The site on this bacterial Big-1 domain-containing protein posed a mixed chemical problem. A glycine-rich loop presented a phenylalanine, a valine and open backbone, while acidic and basic side chains lay around it. An antibody Fv had to cover the nonpolar groups while satisfying the polar ones. All structures here were modeled, so every effect on binding should be read as a prediction.

Target sequence: MVTVKVVWRDTGKPVKGSRVAIGFDGFTRGVTDSEYTDEDGEAHFDAEPGTGEVYVDGSTKHRGRISGRIVVYI

Starting Fv: VH: EVQLQQSGVELVRAGSSVKMSCKASGYTVTDFPMNWVKQRPGQGLEWIGYNDPAEDDITYNEKFKGKTTLTVDKSSNTAYMQLRSLTSEDSAVYFCARVPGDRGYDGFKYWGQGTTLTVSS VL: DIQMTQIPSSLSASLGDRVSISCRASQDIVNTLNWYQQKPDGTIKLLIYFANRLSSGVPSRFSGSGSGTDYSLTISNLEQEDIATYFCQQARRIRFTFGGGTKLEIK

Computed backbone of the complex, before any changes:
């Protein structure tokens, strides 16, 4: 289980409705389905930990270890 | 600089086999998956499969399973594709190709020049 | 399998024009969409990867856009060297699949 929380950089408040996807390293592992952030700014993925990138509305917002809970700012 | 140099034109008989090569330079061939792509004259591109020596993983497009054998030779830094039981449907240009990193979705940045295969009856 | 529908199959335009090529996937491919250029001599070059990222060494007059199932390649200020066939490719799932191609001619 991986959770991505999206917050506004200037206010720290959660961002609802952002489209989030995770692109994992590894030739065949690929990219998750898109998930939209909820009222708490969170998107949840049934994915095993790994390394890769987090995309929010098509832009890369995180690169590195992907496990547990990740907070990204827009 | 990464380069992929493919073997030359092949004219072969139906029913026979052919083995074509893709020599890598600028990197060690076993460090990245080598992909292969078919292009029939006037038609689109069709992915055949890959050999990933680092992961001991050879995966074929189902359409080419049984037709195709992918191998790699570390000492010559060369990847190979063998096609068996050739028919006129196998007449095409064949490319080797590689993604730039370790993500399969990053696109094939490096391409060989292609090997033209003509199968005669 | 994910089918890729590419339109138009051929395109004729003038130098300096702006043209667009459309690529539709049969299911969401989450921006895992690449564009290739095949020159008349048969050589193939990656133009765009991950829907909108420009491959190194590619002129900025090439751009990609789209999301979900609908993607496009735009070529601004067409030049003689842009005579080629263009292919889209999905990389969401193996088997990787390509669009049928768009042959671009300059009048």
């Amino acid at each position: 289980m991986v959770t991505v929380k999206v917050v506004w950089r200037d206010t720290g408040k959660p961002v609802k409705g952002s489209r989030v996807a995770i692109g994992f390293d590894g030739f065949t592992r690929g990219v998750t389905d898109s998930e939209y952030t909820d009222e708490d700014g969170e998107a949840h993925f049934d994915a095993e930990p790994g390394t890769g990138e987090v995309y929010v509305d098509g832009s890369t917002k995180h690169r590195g270890r992907i496990s547990g809970r990740i907070v990204v700012y827009i | 600089e990464v380069q992929l140099q493919q073997s030359g034109v092949e004219l072969v008989r139906a029913g026979s086999s052919v083995k074509m090569s893709c020599k890598a330079s600028g990197y060690t061939v076993t460090d990245f998956p080598m992909n292969w792509v078919k292009q029939r004259p006037g038609q689109g591109l069709e992915w055949i499969g890959y050999n990933d020596p680092a992961e001991d993983d050879i995966t074929y497009n189902e359409k080419f399973k049984g037709k195709t054998t992918l191998t790699v030779d570390k000492s010559s830094n060369t990847a190979y594709m063998q096609l068996r039981s050739l028919t006129s449907e196998d007449s095409a240009v064949y490319f080797c190709a590689r993604v730039p990193g370790d993500r399969g979705y990053d696109g094939f940045k490096y391409w060989g020049q292609g090997t033209t295969l003509t199968v005669s009856s | 399998d994910i089918q890729m529908t590419q339109i138009p199959s051929s395109l004729s335009a003038s130098l300096g024009d702006r043209v667009s090529i459309s690529c539709r996937a049969s299911q969401d491919i989450v921006n895992t969409l690449n564009w290739y250029q095949q020159k008349p001599d048969g050589t193939i070059k990656l133009l765009i990867y991950f829907a909108n990222r420009l491959s190194s060494g590619v002129p900025s007059r090439f751009s990609g856009s789209g999301s979900g199932t609908d993607y496009s390649l735009t070529i601004s200020n067409l030049e003689q060297e842009d005579i080629a066939t263009y292919f889209c490719q999905q990389a969401r799932r193996i088997r990787f699949t390509f669009g049928g191609g768009t042959k671009l001619e300059i009048k």

Numbering is sequential along each chain. Antibody residues are marked VH or VL, and unmarked residues belong to the target.

## Round 1: VH 104 and 105

In CDR-H3, VH glycine 104 was mutated to proline and VH tyrosine 105 to tryptophan. The glycine had shared a backbone hydrogen bond with Phe27; the tyrosine had packed against Gly23, Gly30 and Val31 and hydrogen-bonded to the Gly23 backbone. The pair was predicted to improve binding and became the working design. Proline lay against Phe27, while tryptophan kept the packing and hydrogen-bonded to Tyr55 instead. A stiffer loop or broader ring may have helped, but neither was tested alone.

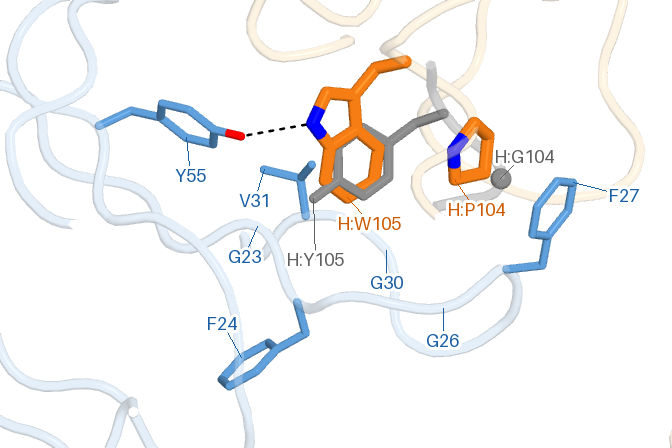
VH glycine 104 to proline and tyrosine 105 to tryptophan near Gly23, Phe27, Val31 and Tyr55, with old side chains gray, new ones orange and target residues blue. Here and below, any dashes link polar atoms that lie close in one sampled model; only those that persist from model to model count as bonds in the text.

## Round 2: VH 103 and 105

VH arginine 103, salt-bridged to Asp25 and Glu53, was mutated to lysine. VH tryptophan 105, spanning Gly23, Gly30, Val31 and Tyr55, went to phenylalanine. The result was inferior by the score. Lysine held Asp25 but lost Glu53, and phenylalanine touched only Gly30. Either reduction in reach could have been responsible.

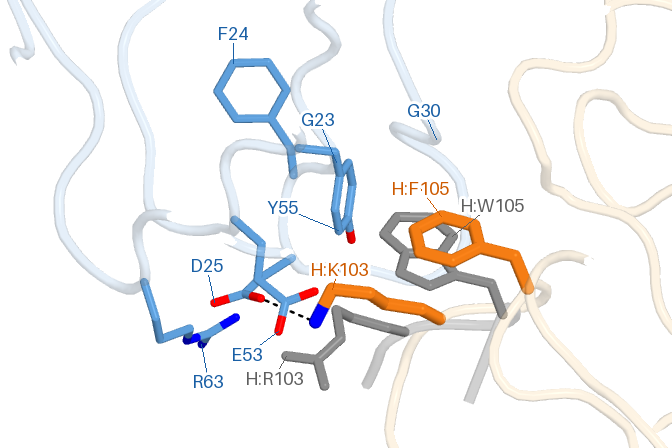
VH arginine 103 to lysine and tryptophan 105 to phenylalanine near Asp25, Gly30, Glu53 and Tyr55.

## Round 3: VL 32 and 50

VL threonine 32, resting on Val31, was mutated to proline, and VL phenylalanine 50, against Tyr55, to methionine. Together they were a predicted loss. Both contacts survived and others appeared nearby, so the contacts did not explain it.

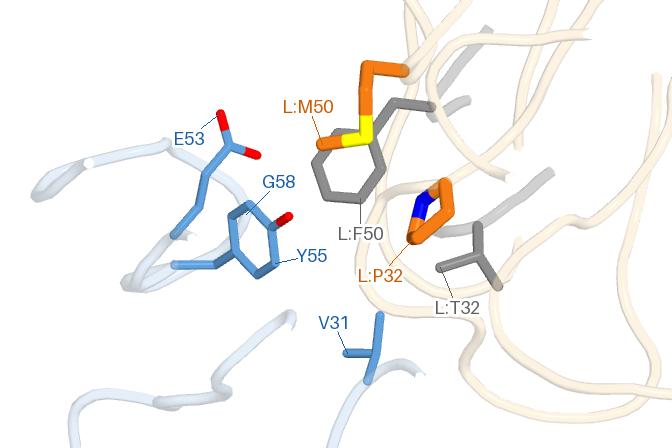
VL threonine 32 to proline and phenylalanine 50 to methionine near Val31 and Tyr55.

## Round 4: VH 104

VH proline 104, which lay against Phe27, was mutated to leucine. This was predicted to be very harmful, and the complex could not be modeled with confidence. Proline's compact ring may have shaped CDR-H3 in a way leucine could not.

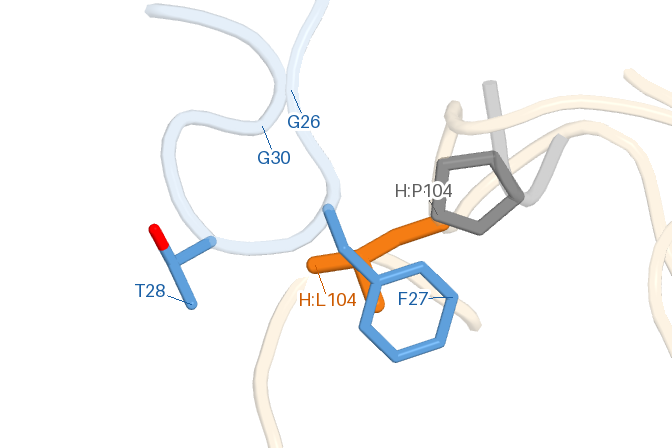
VH proline 104 to leucine near Gly26, Phe27 and Gly30.

## Round 5: VH 99

VH valine 99, another CDR-H3 contact of Phe27, was mutated to leucine. The mutation was predicted to impair binding. Leucine still touched Phe27, but VH Asp102 now bonded to Gly26 through its side chain instead of its backbone. The extra bulk perhaps nudged the loop.

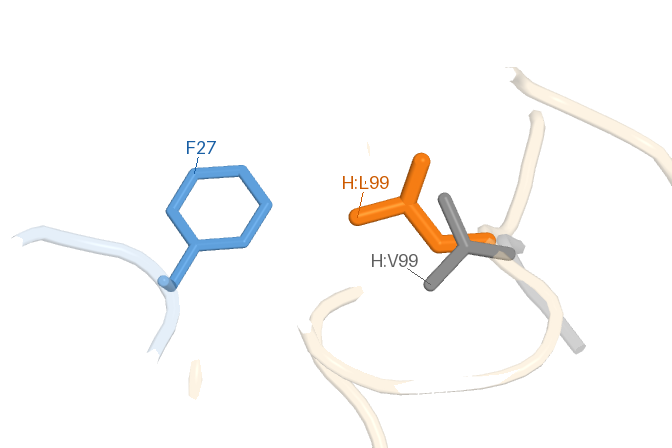
VH valine 99 to leucine beside Phe27.

## Round 6: VL 32

In CDR-L1, VL threonine 32 to glutamate changed a residue packed against Val31. A large predicted loss followed, with no reliable binding geometry. A long, charged side chain plausibly suited this nonpolar contact poorly.

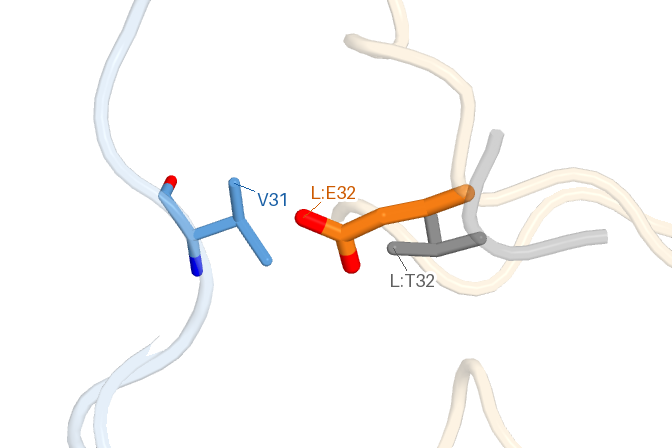
VL threonine 32 to glutamate beside Val31.

## Round 7: VL 50

VL phenylalanine 50, the CDR-L2 partner of Tyr55, was mutated to leucine. The variant was inferior by the score, and its placement was uncertain. Leucine, like methionine earlier, lacked a flat ring, which may have mattered against tyrosine.

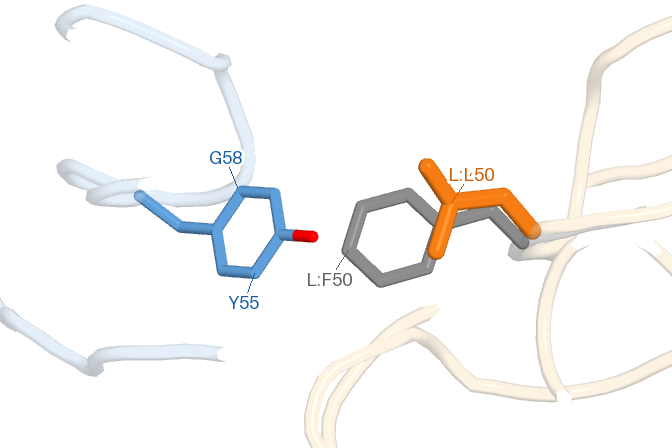
VL phenylalanine 50 to leucine near Tyr55 and Gly58.

## Round 8: VL 94

VL isoleucine 94 in CDR-L3, which only grazed Phe27, was mutated to glycine. This was predicted to improve binding greatly and was carried into the working design. Backbone hydrogen bonds formed from VL Gly94 to Phe27 and from VL Arg92 to Val31. Removing the branched side chain probably let the two main chains pair up.

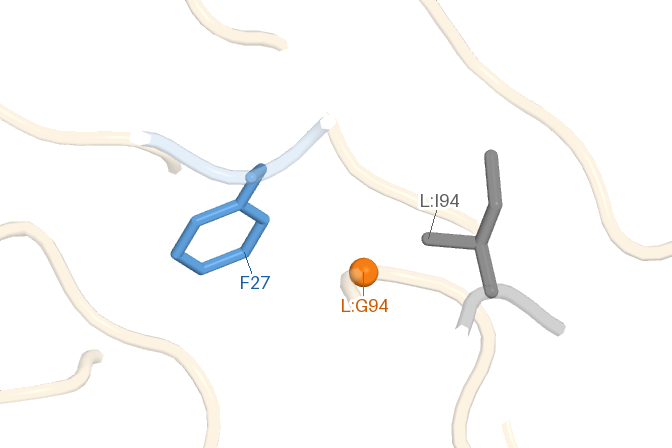
VL isoleucine 94 to glycine beside Phe27.

## Round 9: VH 35 and 104

VH asparagine 35, at the fringe of Phe27, was mutated to valine, and VH proline 104, against that same residue, to leucine. The combination was far inferior by the score. Both new side chains packed against Phe27, so added nonpolar contact was not enough. The leucine had already fared badly alone, leaving the valine's effect unknown.

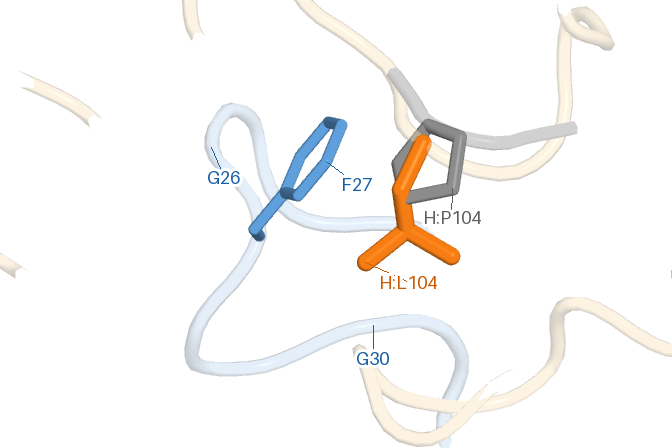
VH proline 104 to leucine near Gly26, Phe27 and Gly30.

## Round 10: VL 92 and 94

VL arginine 92 was mutated to proline and VL glycine 94 to serine. The arginine had bonded to the Val31 backbone and salt-bridged Asp33; the glycine had paired with the Phe27 backbone. Binding was predicted to be severely impaired. Proline kept the main-chain bond to Val31 but lost the arginine's side-chain interactions, and serine bonded to Phe27 through its hydroxyl instead. Either change could have weakened the pairing of the loops.

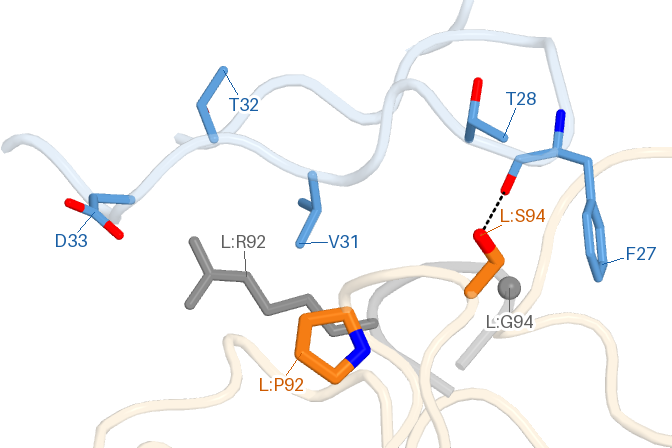
VL arginine 92 to proline and glycine 94 to serine near Phe27, Val31 and Asp33.

## Round 11: VH 50

VH tyrosine 50 to phenylalanine removed a hydroxyl from a CDR-H2 ring packed against Phe27. It was predicted to be harmful. The packing remained, and the contacts offered no explanation.

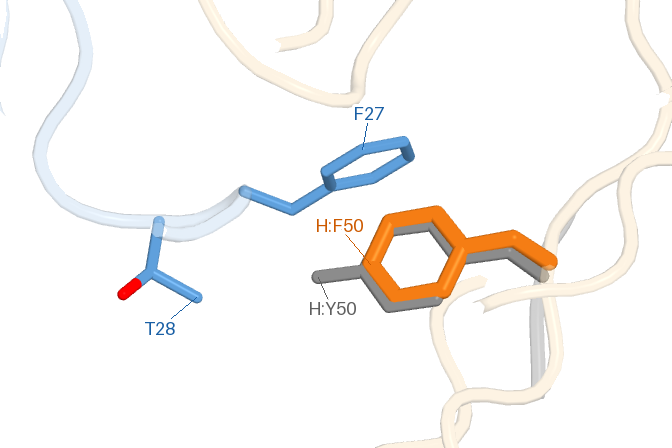
VH tyrosine 50 to phenylalanine near Phe27 and Thr28.

## Round 12: VH 33 and VL 31

VH proline 33, touching Phe27, was mutated to leucine, and VL asparagine 31, only brushing Arg19 and Gly58, to threonine. The pair gave a predicted loss. Leucine still met Phe27 and threonine hardly reached Arg19. Elsewhere, VH Asp102 stopped packing against Asp25 and VL Arg92 lost its main-chain bond to Val31, suggesting a shifted fit attributable to either mutation.

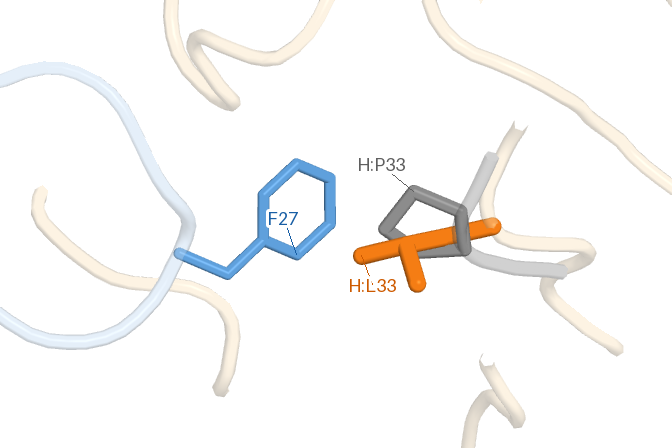
VH proline 33 to leucine beside Phe27.

## Round 13: VH 50

VH tyrosine 50, bordering Phe27, was mutated to valine. The predicted loss was large. Valine reached Phe27, but the main-chain bonds from VH Asp102 to Gly26 and VL Arg92 to Val31 disappeared. A full tyrosine may have been needed to seat the target loop, with phenylalanine only a partial substitute.

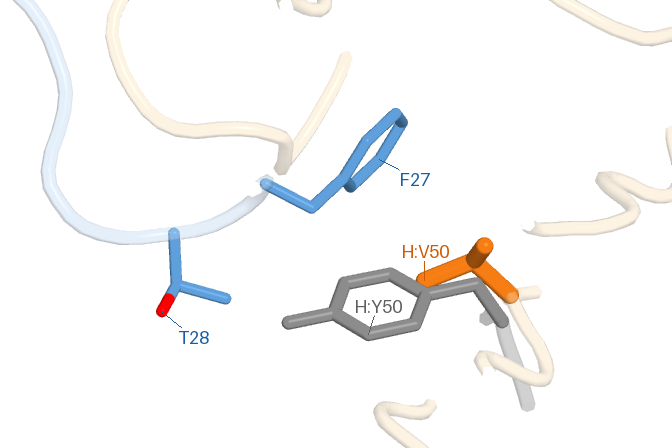
VH tyrosine 50 to valine near Phe27 and Thr28.

## Round 14: VL 92

VL arginine 92, which engaged the Val31 backbone and Asp33, was mutated to serine. This was predicted to be very harmful. Serine scarcely contacted Val31, although neighboring VL Arg93 took over the Asp33 salt bridge. Charge pairing alone apparently could not replace the arginine's hold on the backbone.

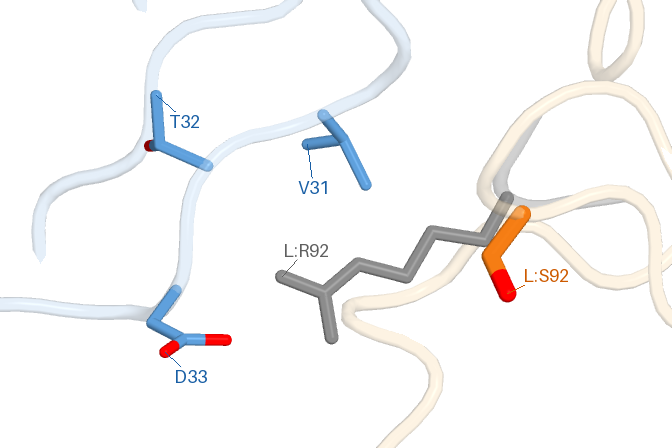
VL arginine 92 to serine near Val31 and Asp33.

## Round 15: VL 31

VL asparagine 31, in faint contact with Arg19 and Gly58, was mutated to aspartate. The change was predicted to be helpful and joined the working design. Aspartate formed a salt bridge with Arg19, probably by supplying a complementary charge with almost no change in shape.

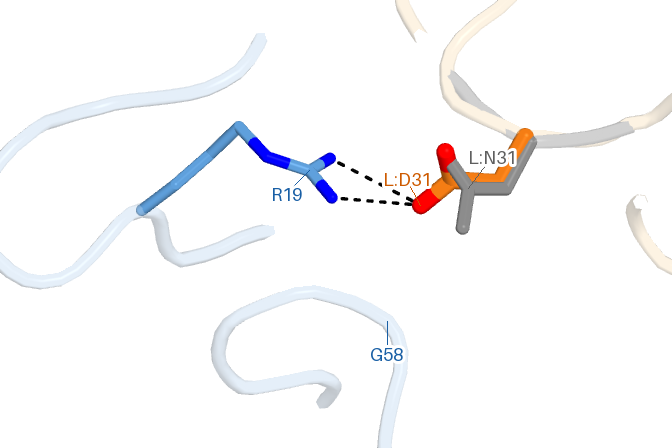
VL asparagine 31 to aspartate near Arg19 and Gly58.

## Round 16: VH 104 and 105

VH proline 104, against Phe27, was mutated to serine. VH tryptophan 105, covering Gly23, Gly30 and Val31 and bonded to Tyr55, went back to tyrosine. By the score, this was far inferior. Serine hydrogen-bonded to the Phe27 backbone and tyrosine to those of Gly23 and Phe24, but the Tyr55 bond and the main-chain bond from VL Arg92 to Val31 were lost. The new polar contacts apparently did not make up for the proline and tryptophan together.

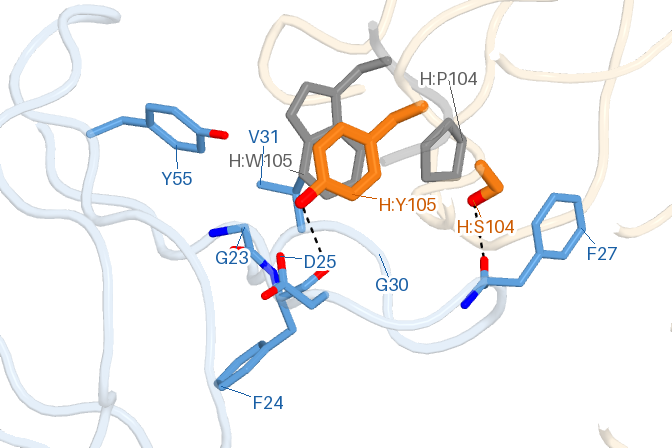
VH proline 104 to serine and tryptophan 105 to tyrosine near Gly23, Phe24, Phe27 and Tyr55.

## Round 17: VL 50

VL phenylalanine 50, packed against Tyr55, was mutated to histidine. It was predicted to be harmless, with no clear gain, and the working design kept phenylalanine. Histidine maintained the contact, and VH Trp105 also packed against Tyr55. Set beside leucine and methionine, this suggested that a flat ring mattered more than hydrophobicity.

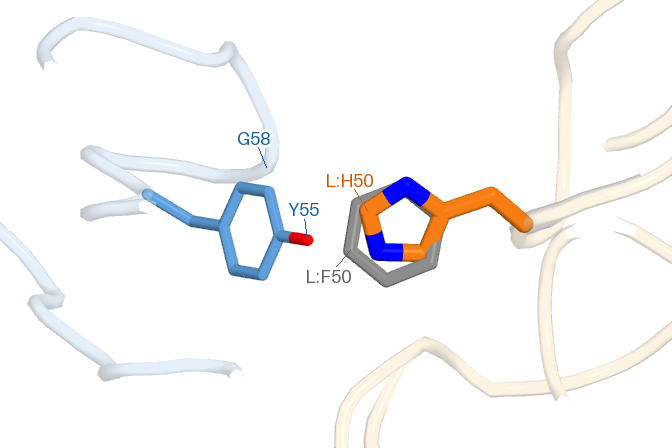
VL phenylalanine 50 to histidine near Tyr55 and Gly58.

## What the predictions favored

The best design came from round 15 and carried VH Pro104, VH Trp105, VL Asp31 and VL Gly94. It was far superior to the start by the score, with a confidently modeled interface.

Final Fv: VH: EVQLQQSGVELVRAGSSVKMSCKASGYTVTDFPMNWVKQRPGQGLEWIGYNDPAEDDITYNEKFKGKTTLTVDKSSNTAYMQLRSLTSEDSAVYFCARVPGDRPWDGFKYWGQGTTLTVSS VL: DIQMTQIPSSLSASLGDRVSISCRASQDIVDTLNWYQQKPDGTIKLLIYFANRLSSGVPSRFSGSGSGTDYSLTISNLEQEDIATYFCQQARRGRFTFGGGTKLEIK

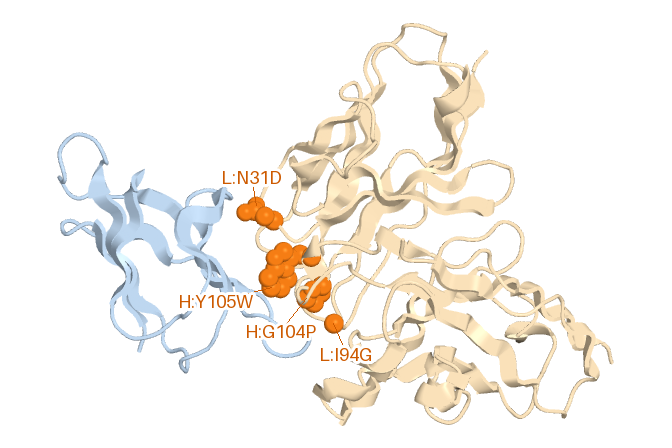
The whole final complex, with the target pale blue, the Fv pale orange and side chains that differ from the start as orange spheres.

The predictions favored a close-fitting enclosure for Phe27, built from VH Pro33, Tyr50, Val99 and Pro104 with VL Phe96. Beside it, they favored the broad ring of VH Trp105 over Gly23, Gly30 and Val31, although its contribution was never separated from the proline's. The target loop's backbone was best met by glycine at VL 94 and arginine at VL 92. Around the edge, the preferred partners were an aromatic ring at VL 50 for Tyr55, aspartate at VL 31 for Arg19 and, less certainly, arginine at VH 103 for Asp25 and Glu53.

The models disfavored leucine at VH 99 or 104, trimming VH Tyr50 or VL Arg92, and glutamate at VL 32 against Val31. Extra contacts alone were a poor guide, and designs that lost the backbone pairing with Val31 consistently had weaker predicted binding.